# Design review of a minibinder for a winged helix-turn-helix regulator

The target was a winged helix-turn-helix transcriptional regulator from Methanobrevibacter.

Target sequence: MEEKLNKDEIWDLIGFIKISQTRYNTLKALEKDFLMPSEISRRTGIRTSQVSSALQKMKARGLVVCKNEHVRKGRIYMITEKGSMLLDMLDNNI

Starting binder sequence: GEEEEKEVEEQAANITEEMLAEAEEDDPDVAENYKKAKANFDKIREKMKKNPKPSKKDEELLLKYQAEYMKSGKKSYRIIKRRRRRQQ

A model of the two together, with the target as the first chain:
């Protein structure tokens, strides 16, 4: 019925992720798990500050959500349906 | 500040089995609390992944267990750091 993503938005999001290995690796780490930035950092080898920055940018685009926005530490993130669909597209087209 | 809080989170995430065995030798209760907190945190996250509409109660437990995990991780890491310093 209604599409969650149109073609123009999809291409913009693909570019947004492809220009940054950090964004891709961060999003991929959340594919099947709810994780804190430090856990993503440990799994990916990316510094926690870079992971946190990527998470904020991806959250702004609807690719991830934070389950506990009110805390200053230990924020837990999960991938959204939009984020998961984007990963499927990226993994199948690369 | 925020850097210090990120350090605590990283400390809890980086506790290895070897490190935990070290903490257990000096303070078995702290090590046990870390194991239980991590297990509870992992368990509630798994439950919520299976239920796309998590209850308010489950979200409260998520936050509780996350806080317990970070607290016990910080305590365990402090014991490990003190122990390793003594071995120099």
């Amino acid at each position: 019925m209604e599409e969650k993503l149109n073609k123009d938005e999809i291409w913009d999001l693909i570019g947004f992720i492809k220009i940054s290995q950090t964004r891709y690796n961060t999003l991929k780490a959340l594919e099947k798990d709810f994780l804190m930035p430090s856990e993503i950092s440990r799994r990916t080898g990316i510094r926690t500050s870079q992971v946190s920055s990527a998470l904020q940018k991806m959250k702004a685009r609807g690719l991830v959500v934070c389950k506990n926005e009110h805390v200053r530490k230990g924020r837990i993130y999960m991938i959204t349906e939009k984020g998961s669909m984007l990963l499927d597209m990226l993994d199948n087209n690369i | 500040g925020e850097e210090e809080e990120k350090e605590v989170e990283e400390q809890a995430a980086n506790i290895t089995e070897e490190m935990l065995a070290e903490a257990e030798e000096d303070d078995p209760d702290v090590a046990e609390n870390y194991k239980k907190a991590k297990a509870n945190f992992d368990k509630i996250r798994e439950k919520m992944k299976k239920n796309p509409k998590p209850s308010k109660k489950d979200e409260e437990l998520l936050l509780k267990y996350q806080a317990e995990y970070m607290k016990s991780g910080k305590k365990s890491y402090r014991i490990i750091k003190r122990r390793r310093r003594r071995q120099q």

Every structure and binding outcome here was computed, and none was measured.

Step 1. A13V replaced Ala13 in the binder's first helix, whose backbone hydrogen-bonded to target Arg42. Predicted binding strength seemed level with that of the starting design, which remained the reference, the best design so far and the basis for each replacement. Valine kept the backbone bond and added packing against target Ser38 and Glu39, while binder Met70 lost contact with target Gly74. The gain and loss may have offset each other.

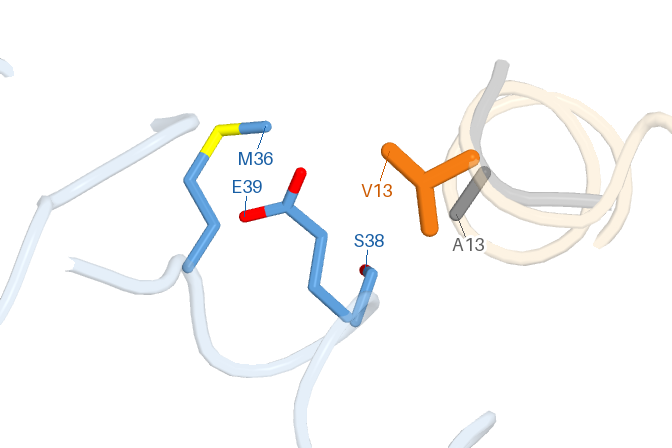
A13V beside target Met36, Ser38 and Glu39, with the old side chain gray, the new one orange and target residues blue. Only one of the repeated predictions is pictured each time, with dashes for its possible hydrogen bonds; the text goes by what most predictions agree on, which may be fewer bonds.

Step 2. F41W changed Phe41 in the binder's third helix, which rested against target Met36 and Ile76. The sequence containing F41W was predicted to bind more loosely and was set aside. Its position on the target was too uncertain to assign contacts. Tryptophan's larger ring system may not have fitted between these hydrophobic neighbors.

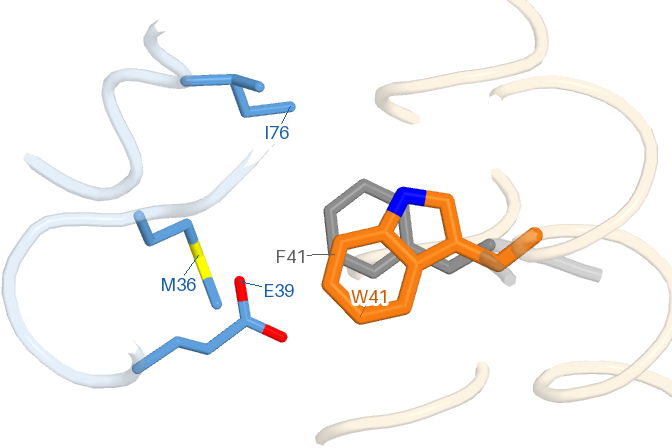
F41W with target Met36, Glu39 and Ile76.

Step 3. E5D shortened binder Glu5, which lay against target Lys73 from the first helix, while F41W again enlarged the ring facing target Met36 and Ile76. In this binder, the pair reduced predicted binding and was dropped. No reliable arrangement emerged. F41W alone had caused a similar decline, so little could be concluded about Asp5.

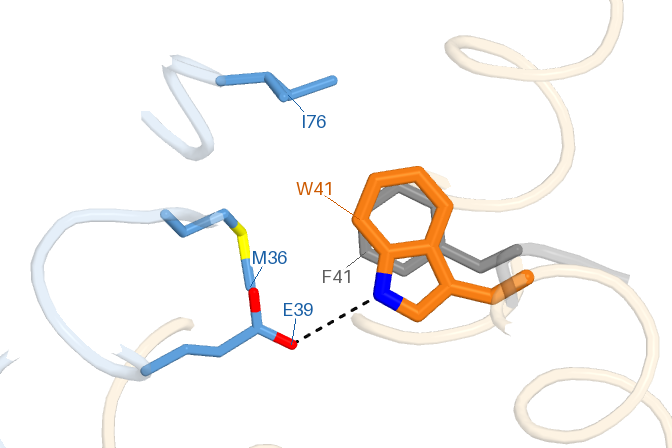
The F41W replacement of this pair, near target Met36, Glu39 and Ile76.

Step 4. E9L and A13E both altered the binder's first helix. Glu9 had touched target Met36 and Ser38 and hydrogen-bonded to the serine's side chain and backbone, while the Ala13 backbone bonded to target Arg42. Relative to the reference, the variant was expected to bind far worse, and it was discarded. Its contacts were unresolved. Leucine cannot form side-chain hydrogen bonds, a plausible cause, although the added bulk and charge of Glu13 could also have contributed.

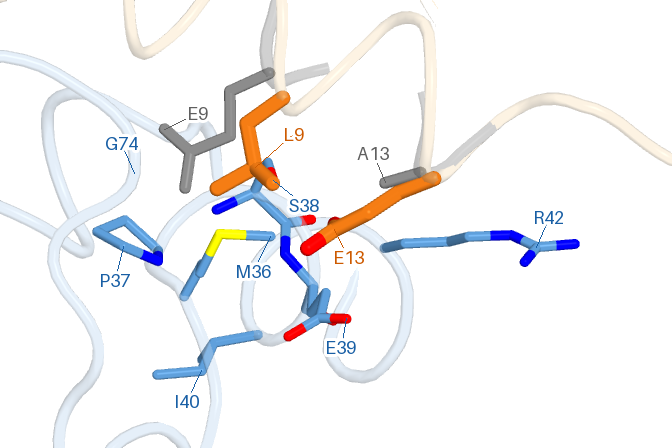
E9L and A13E overlaid on the earlier design's pose, near target Met36, Ser38, Glu39 and Arg42.

Step 5. K49M replaced Lys49 in the binder's third helix, which hydrogen-bonded to the backbone of target Lys32 and formed a salt bridge with target Asp33. The replacement left the binder about as sticky toward the target in the prediction, and the reference stood. Methionine lay against target Lys32, Asp33 and Phe34, and binder Glu10 lost its packing with target Thr48. The broader nonpolar contact may have compensated for the missing polar bonds.

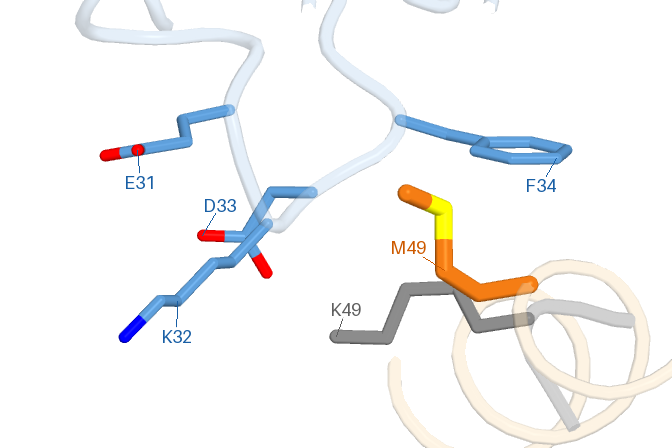
K49M alongside target Glu31, Lys32, Asp33 and Phe34.

Step 6. L62R and Y69H changed the binder's fourth helix, where Leu62 touched target Ile76 and Tyr69 touched target Met36. Computed binding strength seemed far lower than for the reference, and neither was kept. The variant could not be placed reliably. Both replacements set more polar groups against hydrophobic side chains, and Arg62 may also have been repelled by target Lys67, but their effects could not be separated.

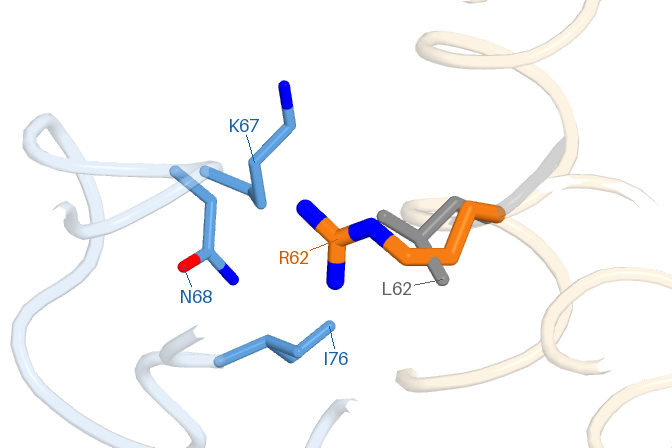
L62R overlaid on the earlier design's pose, with target Lys67, Asn68 and Ile76.

Step 7. M48F replaced the binder's third-helix Met48, which met target Phe34, and L63Y replaced its fourth-helix Leu63, which met target Asn68. The sequence containing both was modelled as binding with essentially unchanged tightness and was not adopted. Both rings preserved the earlier packing, Tyr63 added a hydrogen bond to the backbone of target Lys67, and binder Ala13 reached target Glu39. These sites apparently had room for aromatics, though the added contacts brought no evident benefit.

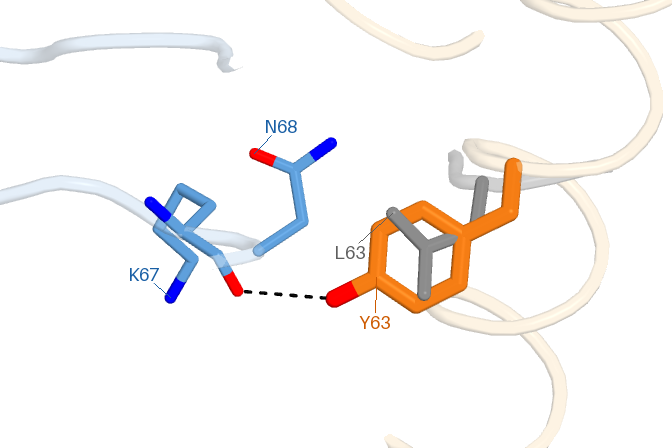
L63Y next to target Lys67 and Asn68.

Step 8. E5Q removed the charge from binder Glu5, the neighbor of target Lys73. In this binder, E5Q did not appreciably alter predicted binding, so glutamate stayed. Glutamine still leaned on Lys73, while binder Met70 lost contact with target Gly74. Glu5 had formed no salt bridge in this reference, which may explain why a neutral side chain of similar length served equally well.

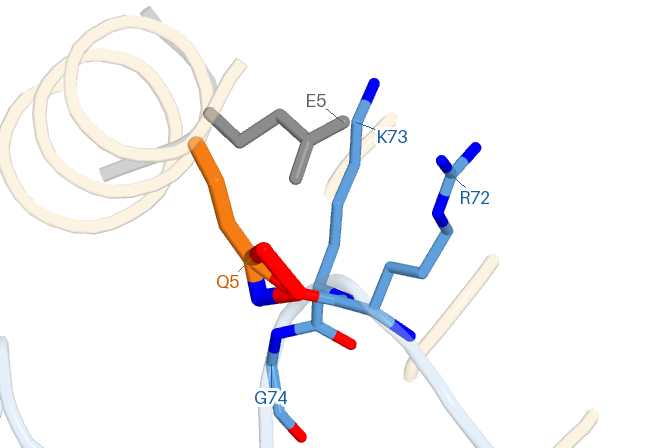
E5Q with target Arg72, Lys73 and Gly74.

Step 9. M70N replaced Met70 in the binder's fourth helix, which lay across target Lys73 and Gly74. Relative to the reference, M70N probably bound worse, as computed, and it was dropped. The model gave no dependable contacts. Short, polar asparagine may have been unable to cover this target loop as the long, flexible methionine had.

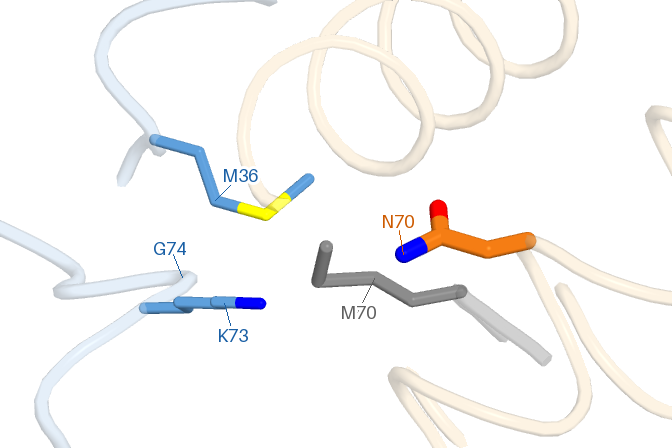
M70N near target Met36, Lys73 and Gly74.

Step 10. E10P replaced the binder's first-helix Glu10, which touched and hydrogen-bonded to target Thr48. E46W replaced its third-helix Glu46, which sat near the similarly charged target Asp33. Together they rendered the binder less sticky in the prediction and were not retained. The bound arrangement was uncertain. Proline may have disrupted the helix and outweighed any relief of charge repulsion, although the bulky tryptophan could also have been responsible.

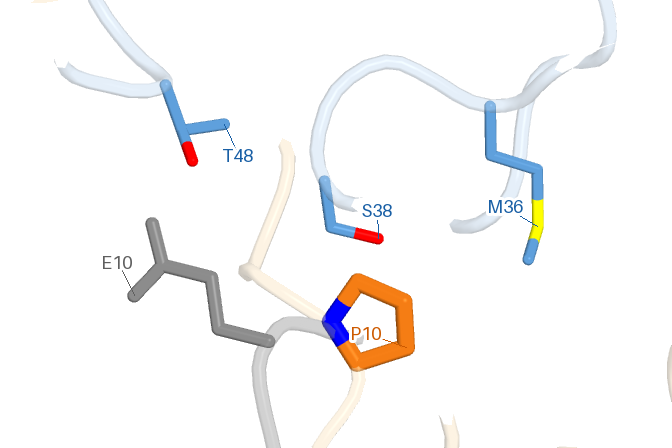
E10P overlaid on the earlier design's pose, with target Met36, Ser38 and Thr48.

Step 11. Q66F changed Gln66 in the binder's fourth helix, which nestled among target Met36, Gly74 and Ile76 and hydrogen-bonded to the Gly74 backbone. Predicted binding strength seemed far lower than for the reference, which was retained. No trustworthy placement was found. Phenylalanine could not supply that hydrogen bond, and its ring probably crowded the site.

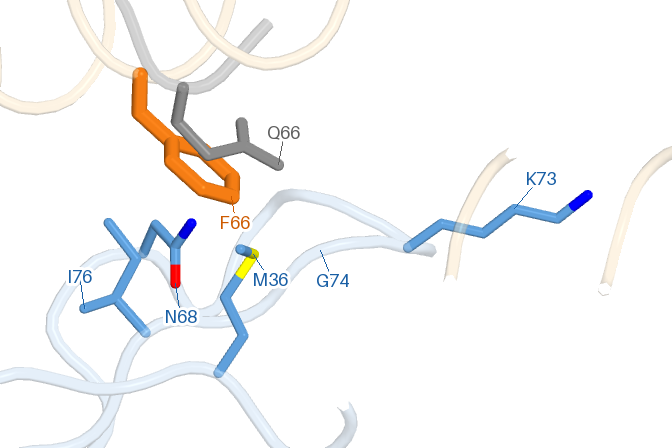
Q66F among target Met36, Asn68, Gly74 and Ile76.

Step 12. Q66D put a shorter, acidic side chain in place of the binder glutamine bonded to target Gly74. The sequence containing Q66D was predicted to bind more loosely and was set aside. Its contacts could not be established. Charged aspartate cannot donate a hydrogen bond to a backbone carbonyl, and its charge may have been costly beside hydrophobic target Met36 and Ile76.

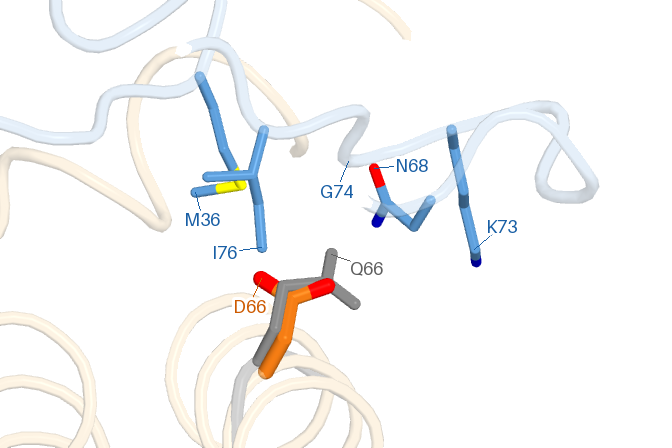
Q66D overlaid on the earlier design's pose, with target Met36, Asn68, Gly74 and Ile76.

Step 13. Q66Y placed tyrosine where binder Gln66 had met target Met36, Gly74 and Ile76. In this binder, Q66Y sharply reduced predicted binding and was discarded. The complex could not be modelled with confidence. Tyrosine can donate a hydrogen bond, yet it fared like phenylalanine, suggesting that a large, rigid ring did not suit the space.

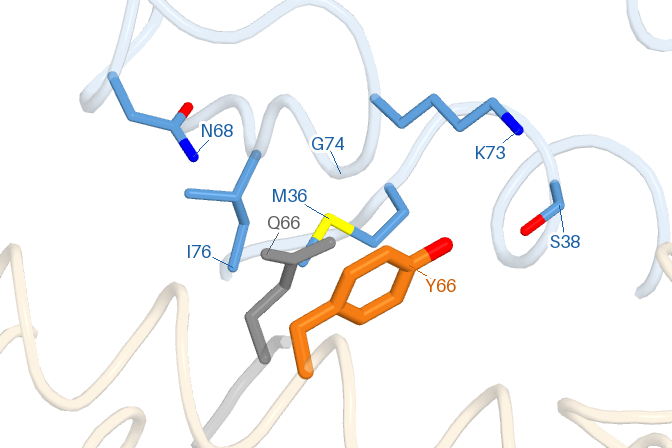
Q66Y among target Met36, Ser38, Asn68, Gly74 and Ile76.

Step 14. Q66N shortened binder Gln66 by one carbon while keeping the amide that had bonded to target Gly74. Relative to the reference, Q66N was expected to bind far better, and it became the new reference. Asn66 kept the Gly74 backbone bond and the packing with target Ile76, gave up packing against target Met36 and Gly74, and gained a hydrogen bond to target Asn68. Elsewhere, binder Asn14 bonded to target Arg42, and binder Glu10 let go of target Thr48. A compact, neutral amide apparently bridged Asn68 and Gly74 in a way that longer glutamine, charged aspartate and the aromatic rings could not.

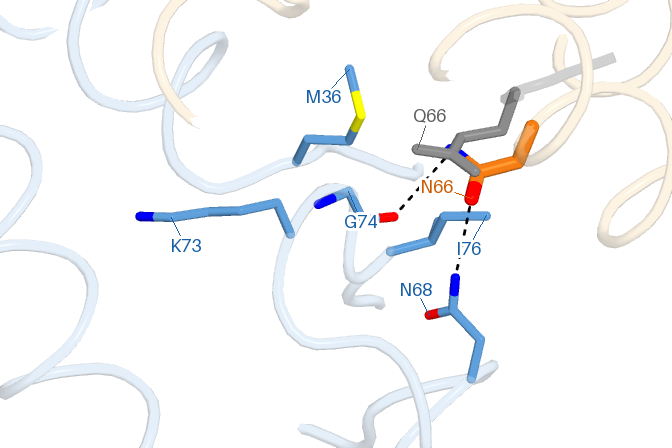
Q66N with target Met36, Asn68, Gly74 and Ile76.

Step 15. F41I and R45M altered the binder's third helix. Phe41 had touched target Met36 and Ile76, while Arg45 lay against target Phe34, bonded to its backbone and formed a salt bridge with target Glu39. The pair rendered the modelled binder far less sticky and was dropped. No dependable complex emerged. Methionine could reproduce neither polar interaction of arginine, and isoleucine may have filled the ring's space poorly, so either could have driven the loss.

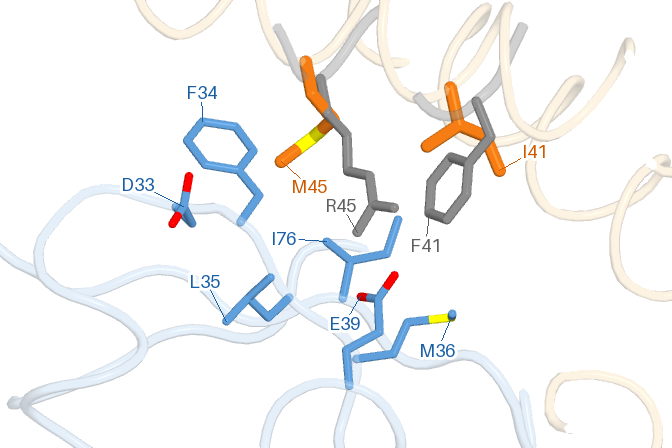
R45M and F41I overlaid on the earlier design's pose, near target Phe34, Met36, Glu39 and Ile76.

Step 16. L62F enlarged binder Leu62, now touching target Lys67 and Ile76, and N66G removed the binder side chain linking target Asn68 and Gly74. Computed binding strength seemed far lower than for the reference, and neither was kept. The variant's placement was unclear. Glycine lacks the amide and tends to destabilize helices, which offered a likely reason, but crowding by Phe62 could not be excluded.

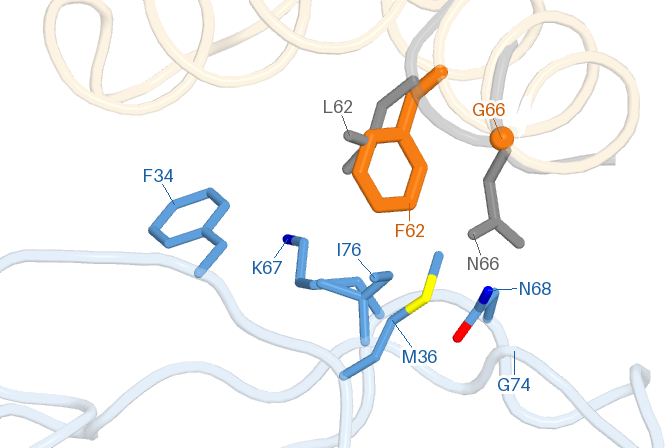
L62F and N66G beside target Lys67, Asn68, Gly74 and Ile76.

Step 17. E59D shortened the binder's fourth-helix Glu59, which formed a salt bridge with target Lys67, and N66Q restored glutamine at the position bonded to target Asn68 and Gly74. The sequence containing both was predicted to bind far more loosely, so the reference stood. Asp59 only grazed Lys67, and Gln66 resumed its original contacts without the Asn68 bond. Binder Asn14 lost its bond to target Arg42, although binder Glu9 regained contacts with target Met36 and Ser38. Undoing step 14 could have explained the decline, leaving the salt bridge's share uncertain.

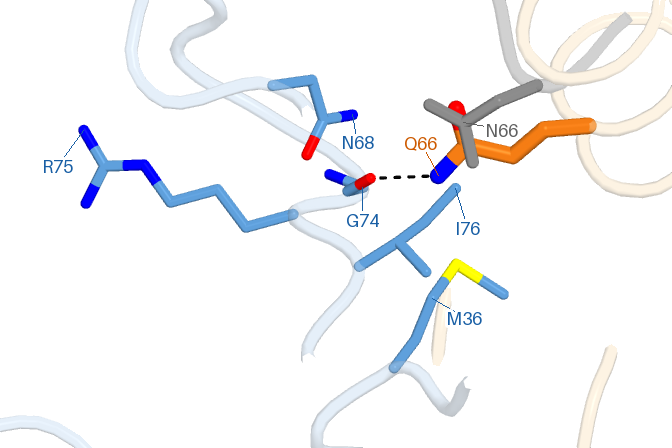
N66Q with target Met36, Asn68, Gly74 and Ile76.

Step 18. A12I and I15M changed Ala12 in the binder's first helix and Ile15 in the adjoining loop, neither of which consistently touched the target. In this binder, the pair greatly boosted predicted binding, and the variant became the reference. Neither new side chain made lasting contact with the target. However, binder Glu5 gained packing against target Arg72 and Lys73 and a salt bridge with Lys73, while binder Phe41 lost contact with target Met36. Altered packing within the binder may have repositioned the first helix, but the contacts did not establish the cause or which replacement mattered.

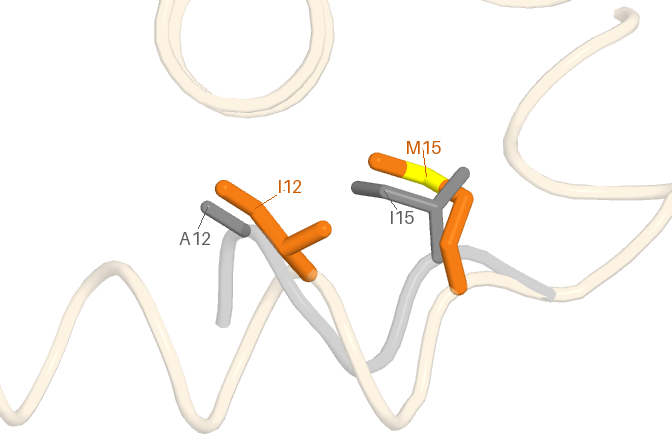
A12I and I15M with the old binder overlaid on the new pose and no target residue near enough to be drawn.

Step 19. K49M was applied to the new reference, in which binder Lys49 touched target Lys32 and Asp33 and formed a salt bridge with the latter. Relative to the reference, K49M probably bound about the same, as modelled, so lysine stayed. Methionine again spread across target Lys32, Asp33 and Phe34. Binder Leu62 also reached Phe34, and binder Glu46 was no longer close to Asp33. As in step 5, packing appeared able to stand in for the salt bridge.

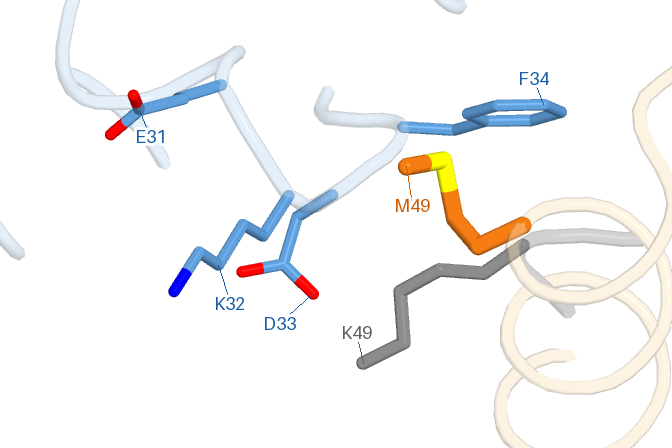
K49M near target Glu31, Lys32, Asp33 and Phe34.

The best design overall came from step 18. It carried A12I, I15M and Q66N, had a confidently modelled interface, and was predicted to bind far better than the starting design.

Final binder sequence: GEEEEKEVEEQIANMTEEMLAEAEEDDPDVAENYKKAKANFDKIREKMKKNPKPSKKDEELLLKYNAEYMKSGKKSYRIIKRRRRRQQ

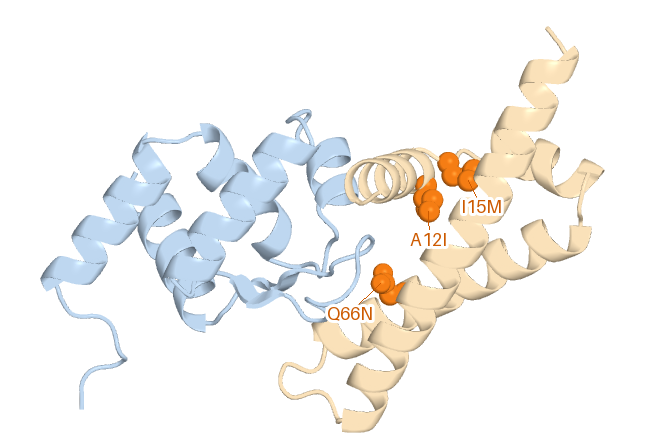
The whole final complex, with the target pale blue, the binder pale orange and the side chains from A12I, I15M and Q66N as orange spheres.

The predictions most clearly favored a short, neutral amide at binder position 66, where asparagine bonded to target Asn68 and the Gly74 backbone. Around it, they favored hydrophobic cover: binder Phe41 and Leu62 against target Ile76, and binder Tyr69 and Met70 against target Met36, with Met70 extending over target Lys73 and Gly74. The main polar links ran from binder Glu9 to target Ser38, binder Arg45 to target Phe34 and Glu39, and binder Glu59 to target Lys67. Support for keeping binder positions 9, 45, 59, 62 and 69 came only from paired replacements and was therefore less certain.

The predictions also favored binder Ile12 and Met15 together, despite their lack of steady target contact. Links from binder Glu5 to target Lys73 and from binder Asn14 to target Arg42 accompanied the gains. Other binder sites were permissive, accepting methionine at 49 and, in the starting design, glutamine at 5, valine at 13 and aromatics at 48 and 63, all without benefit. The replacements to avoid were aromatics or aspartate at 66, tryptophan at 41 and asparagine at 70. More tentatively, the predictions argued against removing the polar links, adding polar groups at 62 and 69, or placing proline or glycine in the contacting helices.